# Fitting an antibody to the helices of ribosomal protein L38e

A surface that mixes charged groups with exposed hydrocarbon poses an awkward chemical problem. A binder has to cover the greasy parts while offering partners to any polar groups it takes out of water. The target here, 50S ribosomal protein L38e from the Asgard group, presented such a site: largely helical, with acids, amides and lysine scattered among isoleucines.

Target sequence: MPSEITKDRLEEIIQLTIDQNGELRTKRHKGDIKLKFRTKKKLYTIKLPLKEAEAIINDLSSKIDVVGFS

Starting antibody Fv: VH: QVQLVQSGAEVKKPGASVKVSCKASGYTSTLEFINWVRQAPGQGLEWMGWILARPGVTNYAQKVQGRVTMTADTSTSTAYMDLRSLRSDDTAVYYCAREKLFTSSGTPSAFDVWGQGTTVTVSS VL: DIVMTQTPLSLSVTPGQPASISCKSSQSLLFIFGNHPLYWYLQKPGQPPQLLIYEASNRFSGVPDRFSGSGSGTDFTLKISRVEAEDVGIYYCMQDFRRPPTFGQGTKVEIK

Predicted structure:
């Protein structure tokens, strides 16, 4: 069951995804980007403006698998 | 100003191990990686792996997988690279390099601070 | 692994003249938003590498404006508009797009 998170948990979920060698999926959502953090037990989601999503994707591109662009 | 200071040069025989230290002044960020990069004499740069100091998660280059252990002691702001079963082709200068994530620091994600290098010579 | 190929491998430049270094990747480094995780480093004699350019075209803090990076996709260029004696060393490109990070072979720049 997906868990939608707020920005205050974003650093926690990034660290968890790196720790578990998880996956980041991305999808365009009309003016925003939806980020999906796949961990061992849960899928965490957050919708962010383009610029913020870009920064996170760029930070993580060589740390975990990043997939699913449109 | 962040500085990385590495341990001194090492001379080792094949089959031995070496542990290189990398001490950071001002080691403070939550999402901060220490990358290890080596350079054989007259050769280019070769990435060996990184450690995310807290909680100590690592990722190793396949060429050294199984022979390397990277650790960090956050209480002393020191990262370590332990390379085992040394071979003559492990002779190199070993660098540590810091990488902060843009999202955690507001600073561009890059290998922005490098240690001075540690020469490891493996000879019979 | 993504292979990074630099040309030339050696470059001899008259002081005050421009220099240009090419870096080609075996795969496109183009990311979702048009940025490229492509970096340039200078290793001066006897020193560790130092960061010059990040994300293909952005100068790192304290880097003189005679250094510029450009390119997209698989083709990237570092330019030095006027080479000075302090610019001598080996220049490396690096990709941080996919694991593992990989470097080009290096380009030695020297003054003639």

All structures and mutation effects here were inferred by computation, not measured. Residues are numbered sequentially along each chain, not by an antibody scheme.

At the start, the heavy chain's first two binding loops, H1 and H2, lay along target E11 to D19 and reached target K63, while H3 met target A55 to K63. The light-chain L1 loop covered the area around target I57, and L3 faced target S62 to D65. Each trial was compared with the parent sequence, meaning the best design so far, and its mutations were carried forward only if it improved on that parent.

## The H3 and L1 loops

Trial 1 changed heavy-chain L to R at position 101, which was predicted to weaken binding. The leucine, in H3, had rested against target D59. Arginine might seem a natural partner for that acid, but the mutant could not be placed reliably, so its contacts offered no explanation.

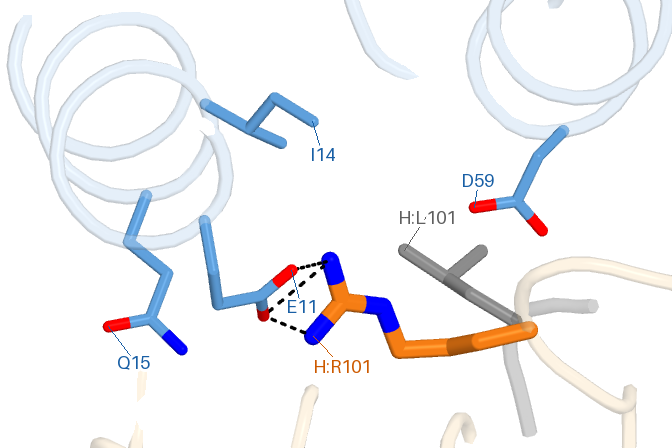
Heavy-chain L to R at position 101, with the old side chain gray, the new one orange, and target E11, I14, Q15 and D59 blue. Each close-up shows one of several predicted models, with close polar atoms joined by dashes; a bond that most other predictions lack is treated as absent in the text.

In trial 2, light-chain I to P at position 32 was expected to help, and it entered the parent sequence. The isoleucine had touched target I57 and F69, whereas proline only grazed G68. Its neighbours shifted too: light-chain F31 traded target F69 for V66, and light-chain F33 traded target E54 for T26. Proline restricts the backbone, so the benefit may have come from shaping L1.

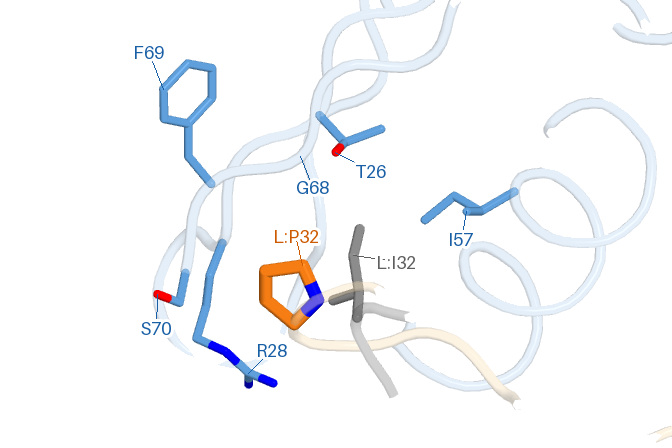
Light-chain I to P at position 32, with target T26, I57, G68 and F69.

Trial 3, heavy-chain T to L at position 103, left predicted binding about the same. Leucine gave up threonine's side-chain hydrogen bond to target D59, kept the backbone one, and reached target E11 as well as I14. The hydroxyl appeared dispensable, or its loss was offset by the added packing.

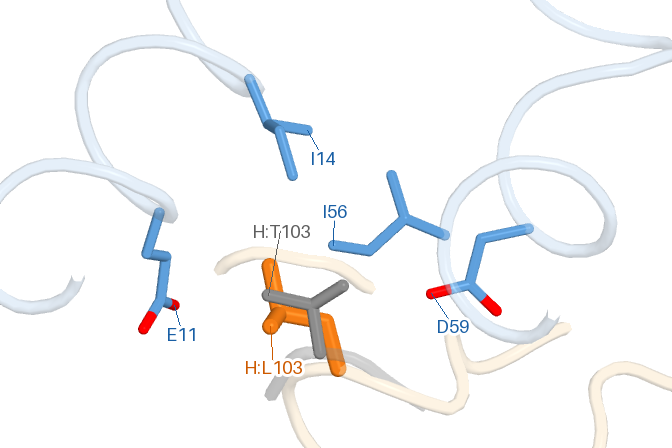
Heavy-chain T to L at position 103, with target E11, I14, I56 and D59.

Light-chain P to R at position 37, in trial 4, was predicted to strengthen binding and was kept. Proline had scarcely reached target S61. Arginine lay against target N58 and hydrogen-bonded to its backbone and to S61. Those bonds from a long, flexible donor plausibly outweighed the cost of approaching the positive charge of target K63.

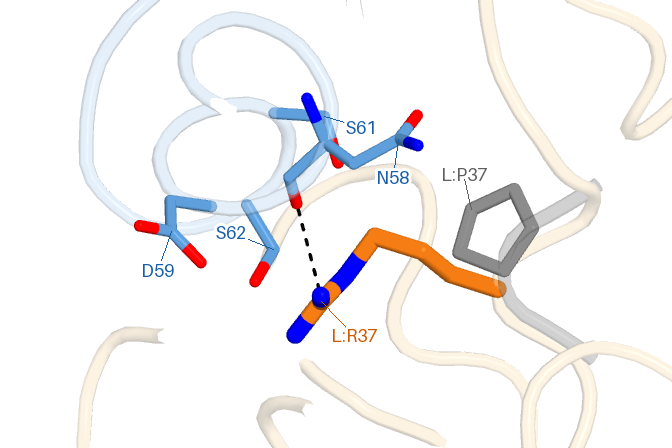
Light-chain P to R at position 37, with target N58, D59, S61 and S62.

## The H2 loop and the light-chain aromatics

Trial 5 combined heavy-chain P to V at position 55 with light-chain F to Y at position 31 and R to Y at position 98. The set was expected to hurt. Valine sat more loosely on target D19 than proline had, the ring at 31 exchanged target V66 for S61, and position 98 lost its faint contact with target S61 and S62. Poorer packing was a possible cause, but no single mutation could be blamed.

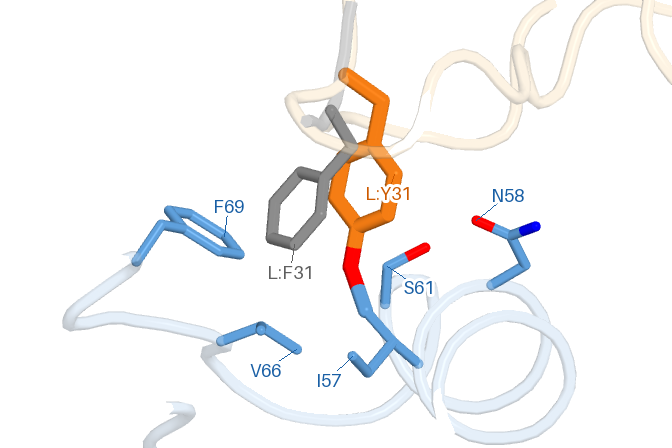
Light-chain F to Y at position 31, with target I57, S61 and V66.

Heavy-chain R to S at position 54 made no appreciable difference to predicted binding in trial 6 and was set aside. This H2 residue bonded to target Q15 through its backbone, which serine could do equally well. Heavy-chain T30 lost its hydrogen bond to target E11 without an evident net cost.

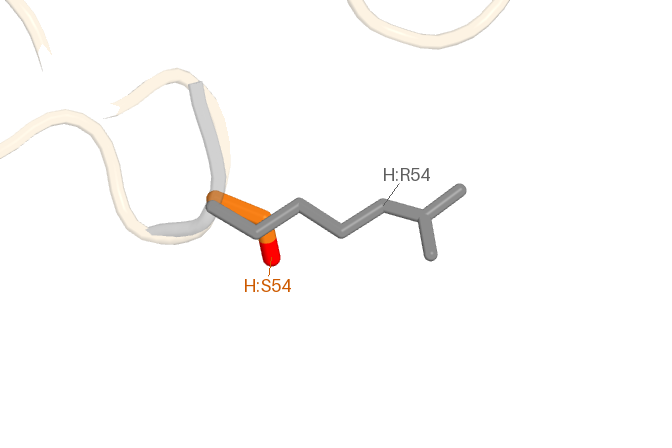
Heavy-chain R to S at position 54, with no target residue near enough to draw.

Trial 7 changed light-chain F to N at position 33 and was predicted to weaken binding greatly. The phenyl ring had lain against target R28, I33 and I57, while asparagine met only E54. Light-chain F31 also slipped off target I57, and light-chain R37 lost its bond to target S61. A small amide was probably a poor cover for this largely hydrophobic patch.

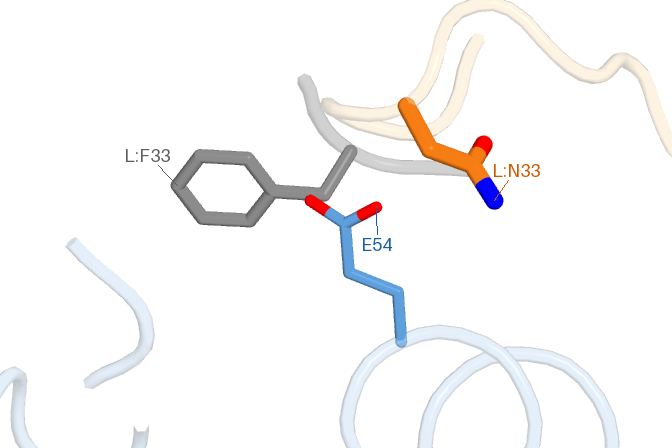
Light-chain F to N at position 33, with target E54 and the old binder laid onto the new pose.

In trial 8, heavy-chain T to S at position 103 came with light-chain F to N at position 31 and R to H at position 37. Together they were expected to hurt. Serine preserved the hydrogen bonding to target D59. Asparagine replaced packing on target I57 and V66 with a bond to N58, and histidine touched N58 without arginine's hydrogen bonds. The light-chain contacts changed most, although the effects were not separated.

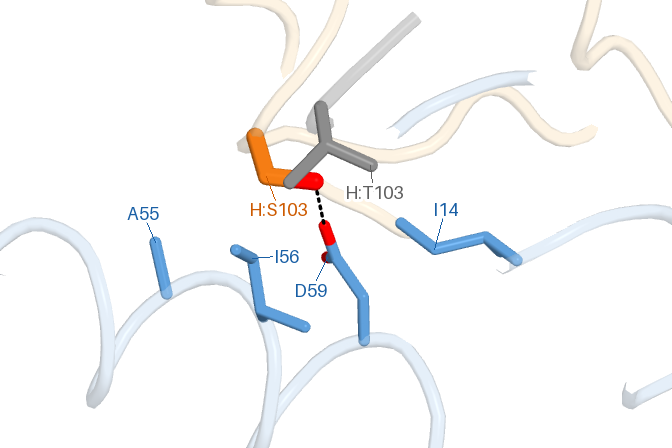
Heavy-chain T to S at position 103, with target I14, A55, I56 and D59.

Trial 9 paired light-chain N to Y at position 35 with F to P at position 97, and the prediction was weaker binding. The original residues had made backbone hydrogen bonds to target N58 and S61, respectively, and neither bond survived. Light-chain D96 and R99 also lost bonds to target S62 and N21, suggesting that L3 had been disturbed.

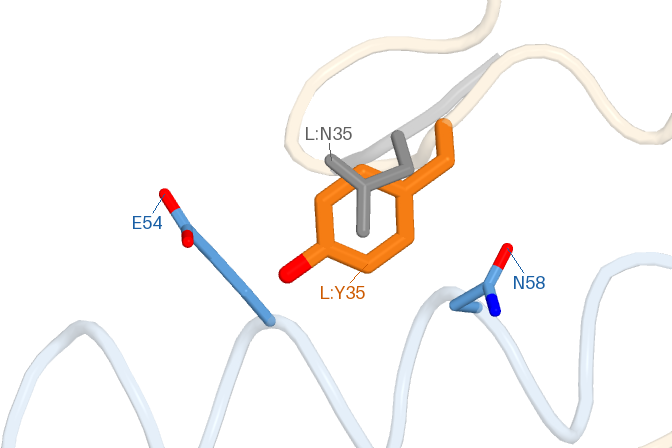
Light-chain N to Y at position 35, with target E54 and N58.

Trial 10 made three heavy-chain mutations: P to V at position 55, V to A at position 57 and T to L at position 103. They were predicted to strengthen binding, and all joined the parent sequence. Positions 55 and 57 stayed on target D19 and added Q15 and I18, respectively, while heavy-chain W50 and L52 also gained contact with target I18. Leucine kept the backbone bond to target D59 but faced E11 instead of A55 and I56. The smaller alanine may have let H2 settle closer, though it was never tested alone.

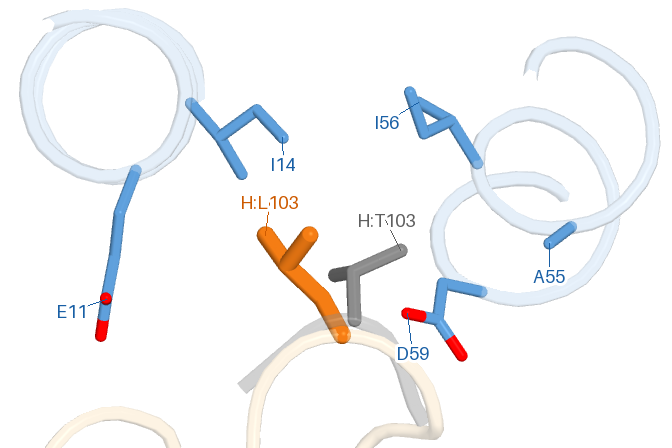
Heavy-chain T to L at position 103, with target E11, A55, I56 and D59.

## The H1 loop and its surroundings

In trial 11, heavy-chain E to L at position 32 was expected neither to help nor to hurt. Neither side chain held a lasting contact with the target, which may be why removing a charge mattered so little.

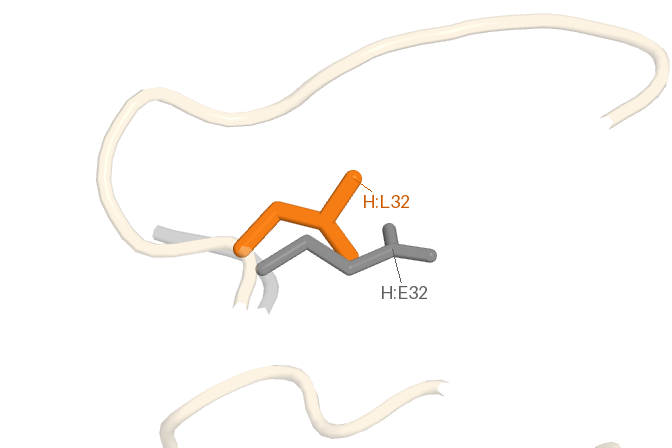
Heavy-chain E to L at position 32, with no target residue near enough to draw.

Trial 12 combined heavy-chain F to Y at position 33 and A to I at position 57 with light-chain F to Y at position 33. Binding was predicted to weaken sharply. The heavy-chain ring stayed on target K63, and the light-chain ring stayed on its hydrophobic patch, exchanging target E54 for R28. Heavy-chain positions 57 and 52 both lost target I18, hinting that H2 fitted less closely.

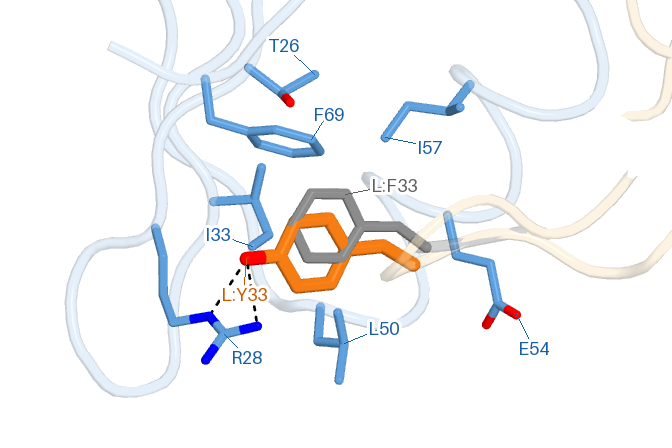
Light-chain F to Y at position 33, with target R28, I33, L50, E54 and I57.

Trial 13 made heavy-chain F to Y at position 33 alone, and this was expected to hurt badly. That mutation could therefore have accounted for the previous result. Tyrosine still leaned on target K63, while heavy-chain T30 lost its bond to target E11 and light-chain R98 gained one to the backbone of target V66. These shifts hardly explained so large an effect. Perhaps the added hydroxyl lacked room or a partner.

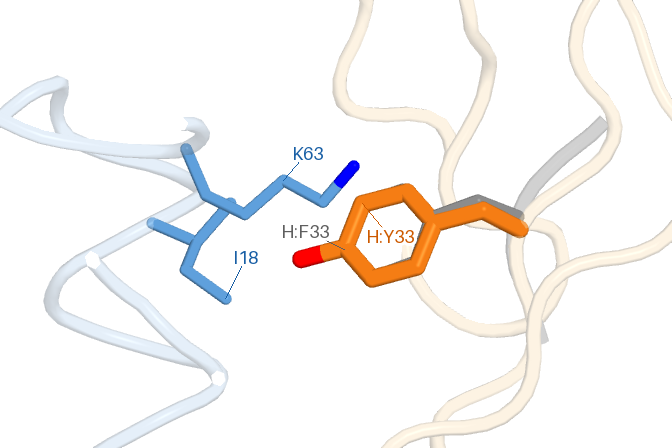
Heavy-chain F to Y at position 33, with target I18 and K63.

Heavy-chain F to Q at position 33 and light-chain F to T at position 31, in trial 14, were predicted to weaken binding severely. The heavy-chain ring had covered target K63, and the light-chain ring target I57 and V66. No dependable arrangement emerged for the mutant, so lost aromatic packing remained only a plausible cause.

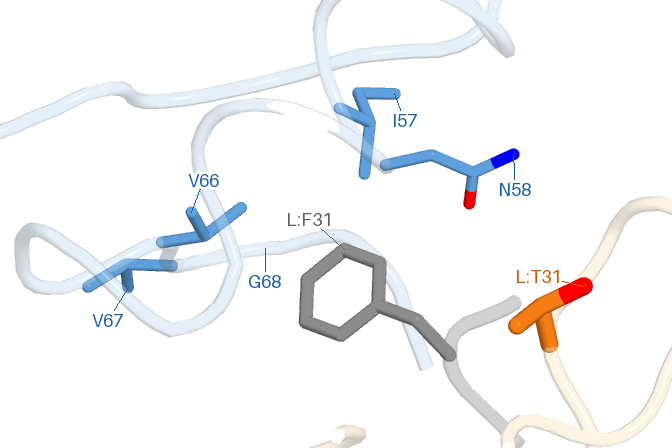
Light-chain F to T at position 31, with target I57, N58 and V66.

## Polar contacts across the two chains

Trial 15 brought together heavy-chain L to N at position 103, light-chain F to N at position 97 and light-chain R to E at position 99. The combination was expected to hurt greatly. The antibody adopted a different pose: position 103 left target E11 and D59 for K7, position 97 lost target S61, and position 99 moved to target K51. Arginine had formed a salt bridge with target D65, so repulsion from glutamate may have contributed.

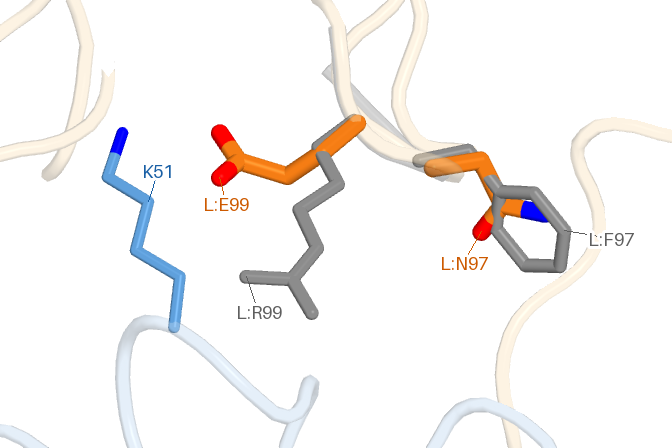
Light-chain R to E at position 99 and F to N at position 97, with target K51 and the old binder laid onto the new pose.

For trial 16, heavy-chain T to V at position 30 with light-chain F to D at position 31, weaker binding was predicted. Valine resembles threonine in shape but lacks the hydroxyl, and the hydrogen bond to target E11 disappeared. Aspartate abandoned target I57 and V66, as a charge beside hydrocarbon often will. Either mismatch could have been responsible.

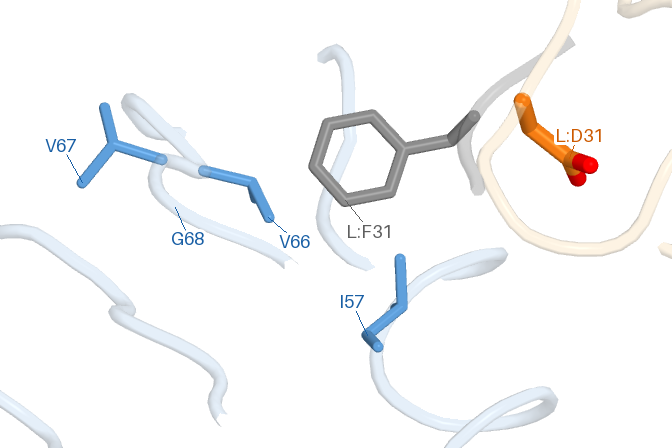
Light-chain F to D at position 31, with target I57, V66, V67 and G68.

Trial 17 changed light-chain F to H at position 97 and R to Q at position 99, a pair expected to hurt substantially. Histidine lost the backbone bond to target S61. Glutamine bonded to the backbone of target S62 and K63, but lacked arginine's hydrogen bond to N21, contact with I64 and salt bridge with D65. Arginine's reach and charge probably mattered, though position 97 may have shared the blame.

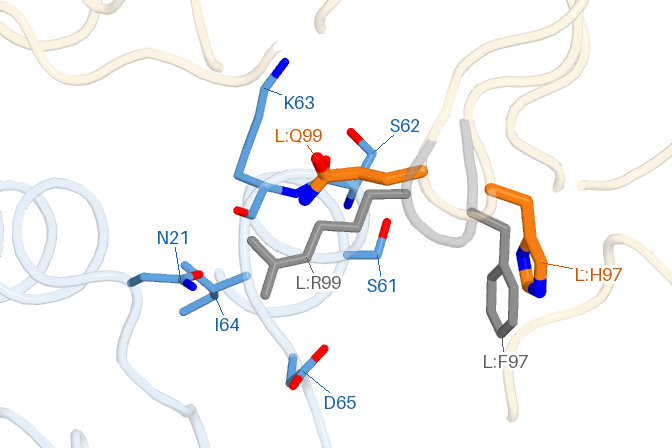
Light-chain R to Q at position 99 and F to H at position 97, with target N21 and S61 through D65.

In trial 18, heavy-chain R to S at position 54 and F to S at position 102 were predicted to strengthen binding, and both were kept. Arginine had no stable target contact in this parent sequence, whereas serine hydrogen-bonded to target Q15. Position 102 gave up target A55 but retained its backbone bond to D59. Heavy-chain L103 moved from target E11 onto I56 and D59, and heavy-chain S109 gained a bond to target D59. Removing the ring may have let H3 settle, but the mutation at 54, neutral in an earlier parent, could also have contributed here.

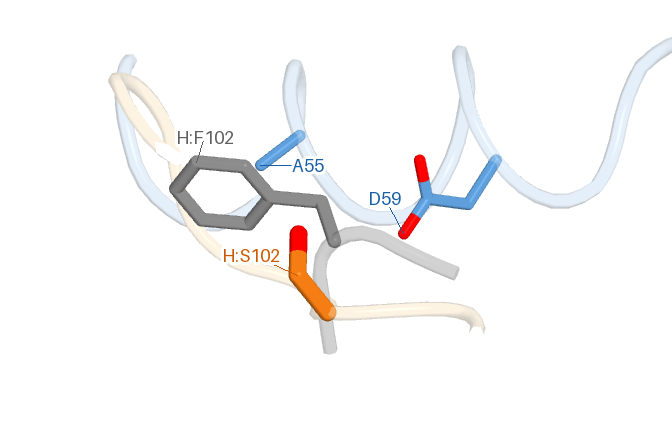
Heavy-chain F to S at position 102, with target A55 and D59.

## The whole interface

Trial 18 gave the best design overall, with much stronger predicted binding than the start. It carried light-chain P32 and R37, together with heavy-chain S54, V55, A57, S102 and L103, and its interface was modelled with confidence.

Final sequence: VH: QVQLVQSGAEVKKPGASVKVSCKASGYTSTLEFINWVRQAPGQGLEWMGWILASVGATNYAQKVQGRVTMTADTSTSTAYMDLRSLRSDDTAVYYCAREKLSLSSGTPSAFDVWGQGTTVTVSS VL: DIVMTQTPLSLSVTPGQPASISCKSSQSLLFPFGNHRLYWYLQKPGQPPQLLIYEASNRFSGVPDRFSGSGSGTDFTLKISRVEAEDVGIYYCMQDFRRPPTFGQGTKVEIK

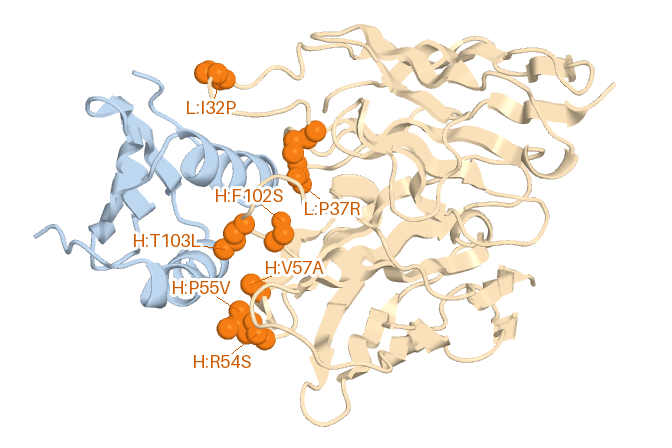
The final complex, with the target pale blue, the binder pale orange and the side chains that differ from the start as orange spheres.

On the target's nonpolar surfaces, the predictions favored phenylalanine: light-chain F31 and F33 over target I33, L50, I57 and V66, and heavy-chain F33 against target I18 and K63. Position 33 of each chain had the clearest evidence, from single mutations.

Around those rings, they favored long, positive hydrogen-bond donors, with light-chain R37 beside target N58 and D59, and light-chain R99 reaching target N21 and D65. They also favored proline at light-chain position 32 and, as parts of combinations, small residues at heavy-chain positions 54, 57 and 102 alongside aliphatic ones at 55 and 103. Backbone hydrogen bonds tied H3 to target D59 and L3 to target S61 and S62.

The predictions argued against tyrosine at heavy-chain position 33, arginine in place of heavy-chain L101, and a small polar residue at light-chain position 33. Less directly, they discouraged polar replacements for light-chain F31, removing the positive charge at light-chain position 99, and disturbing the backbone bonds of L3.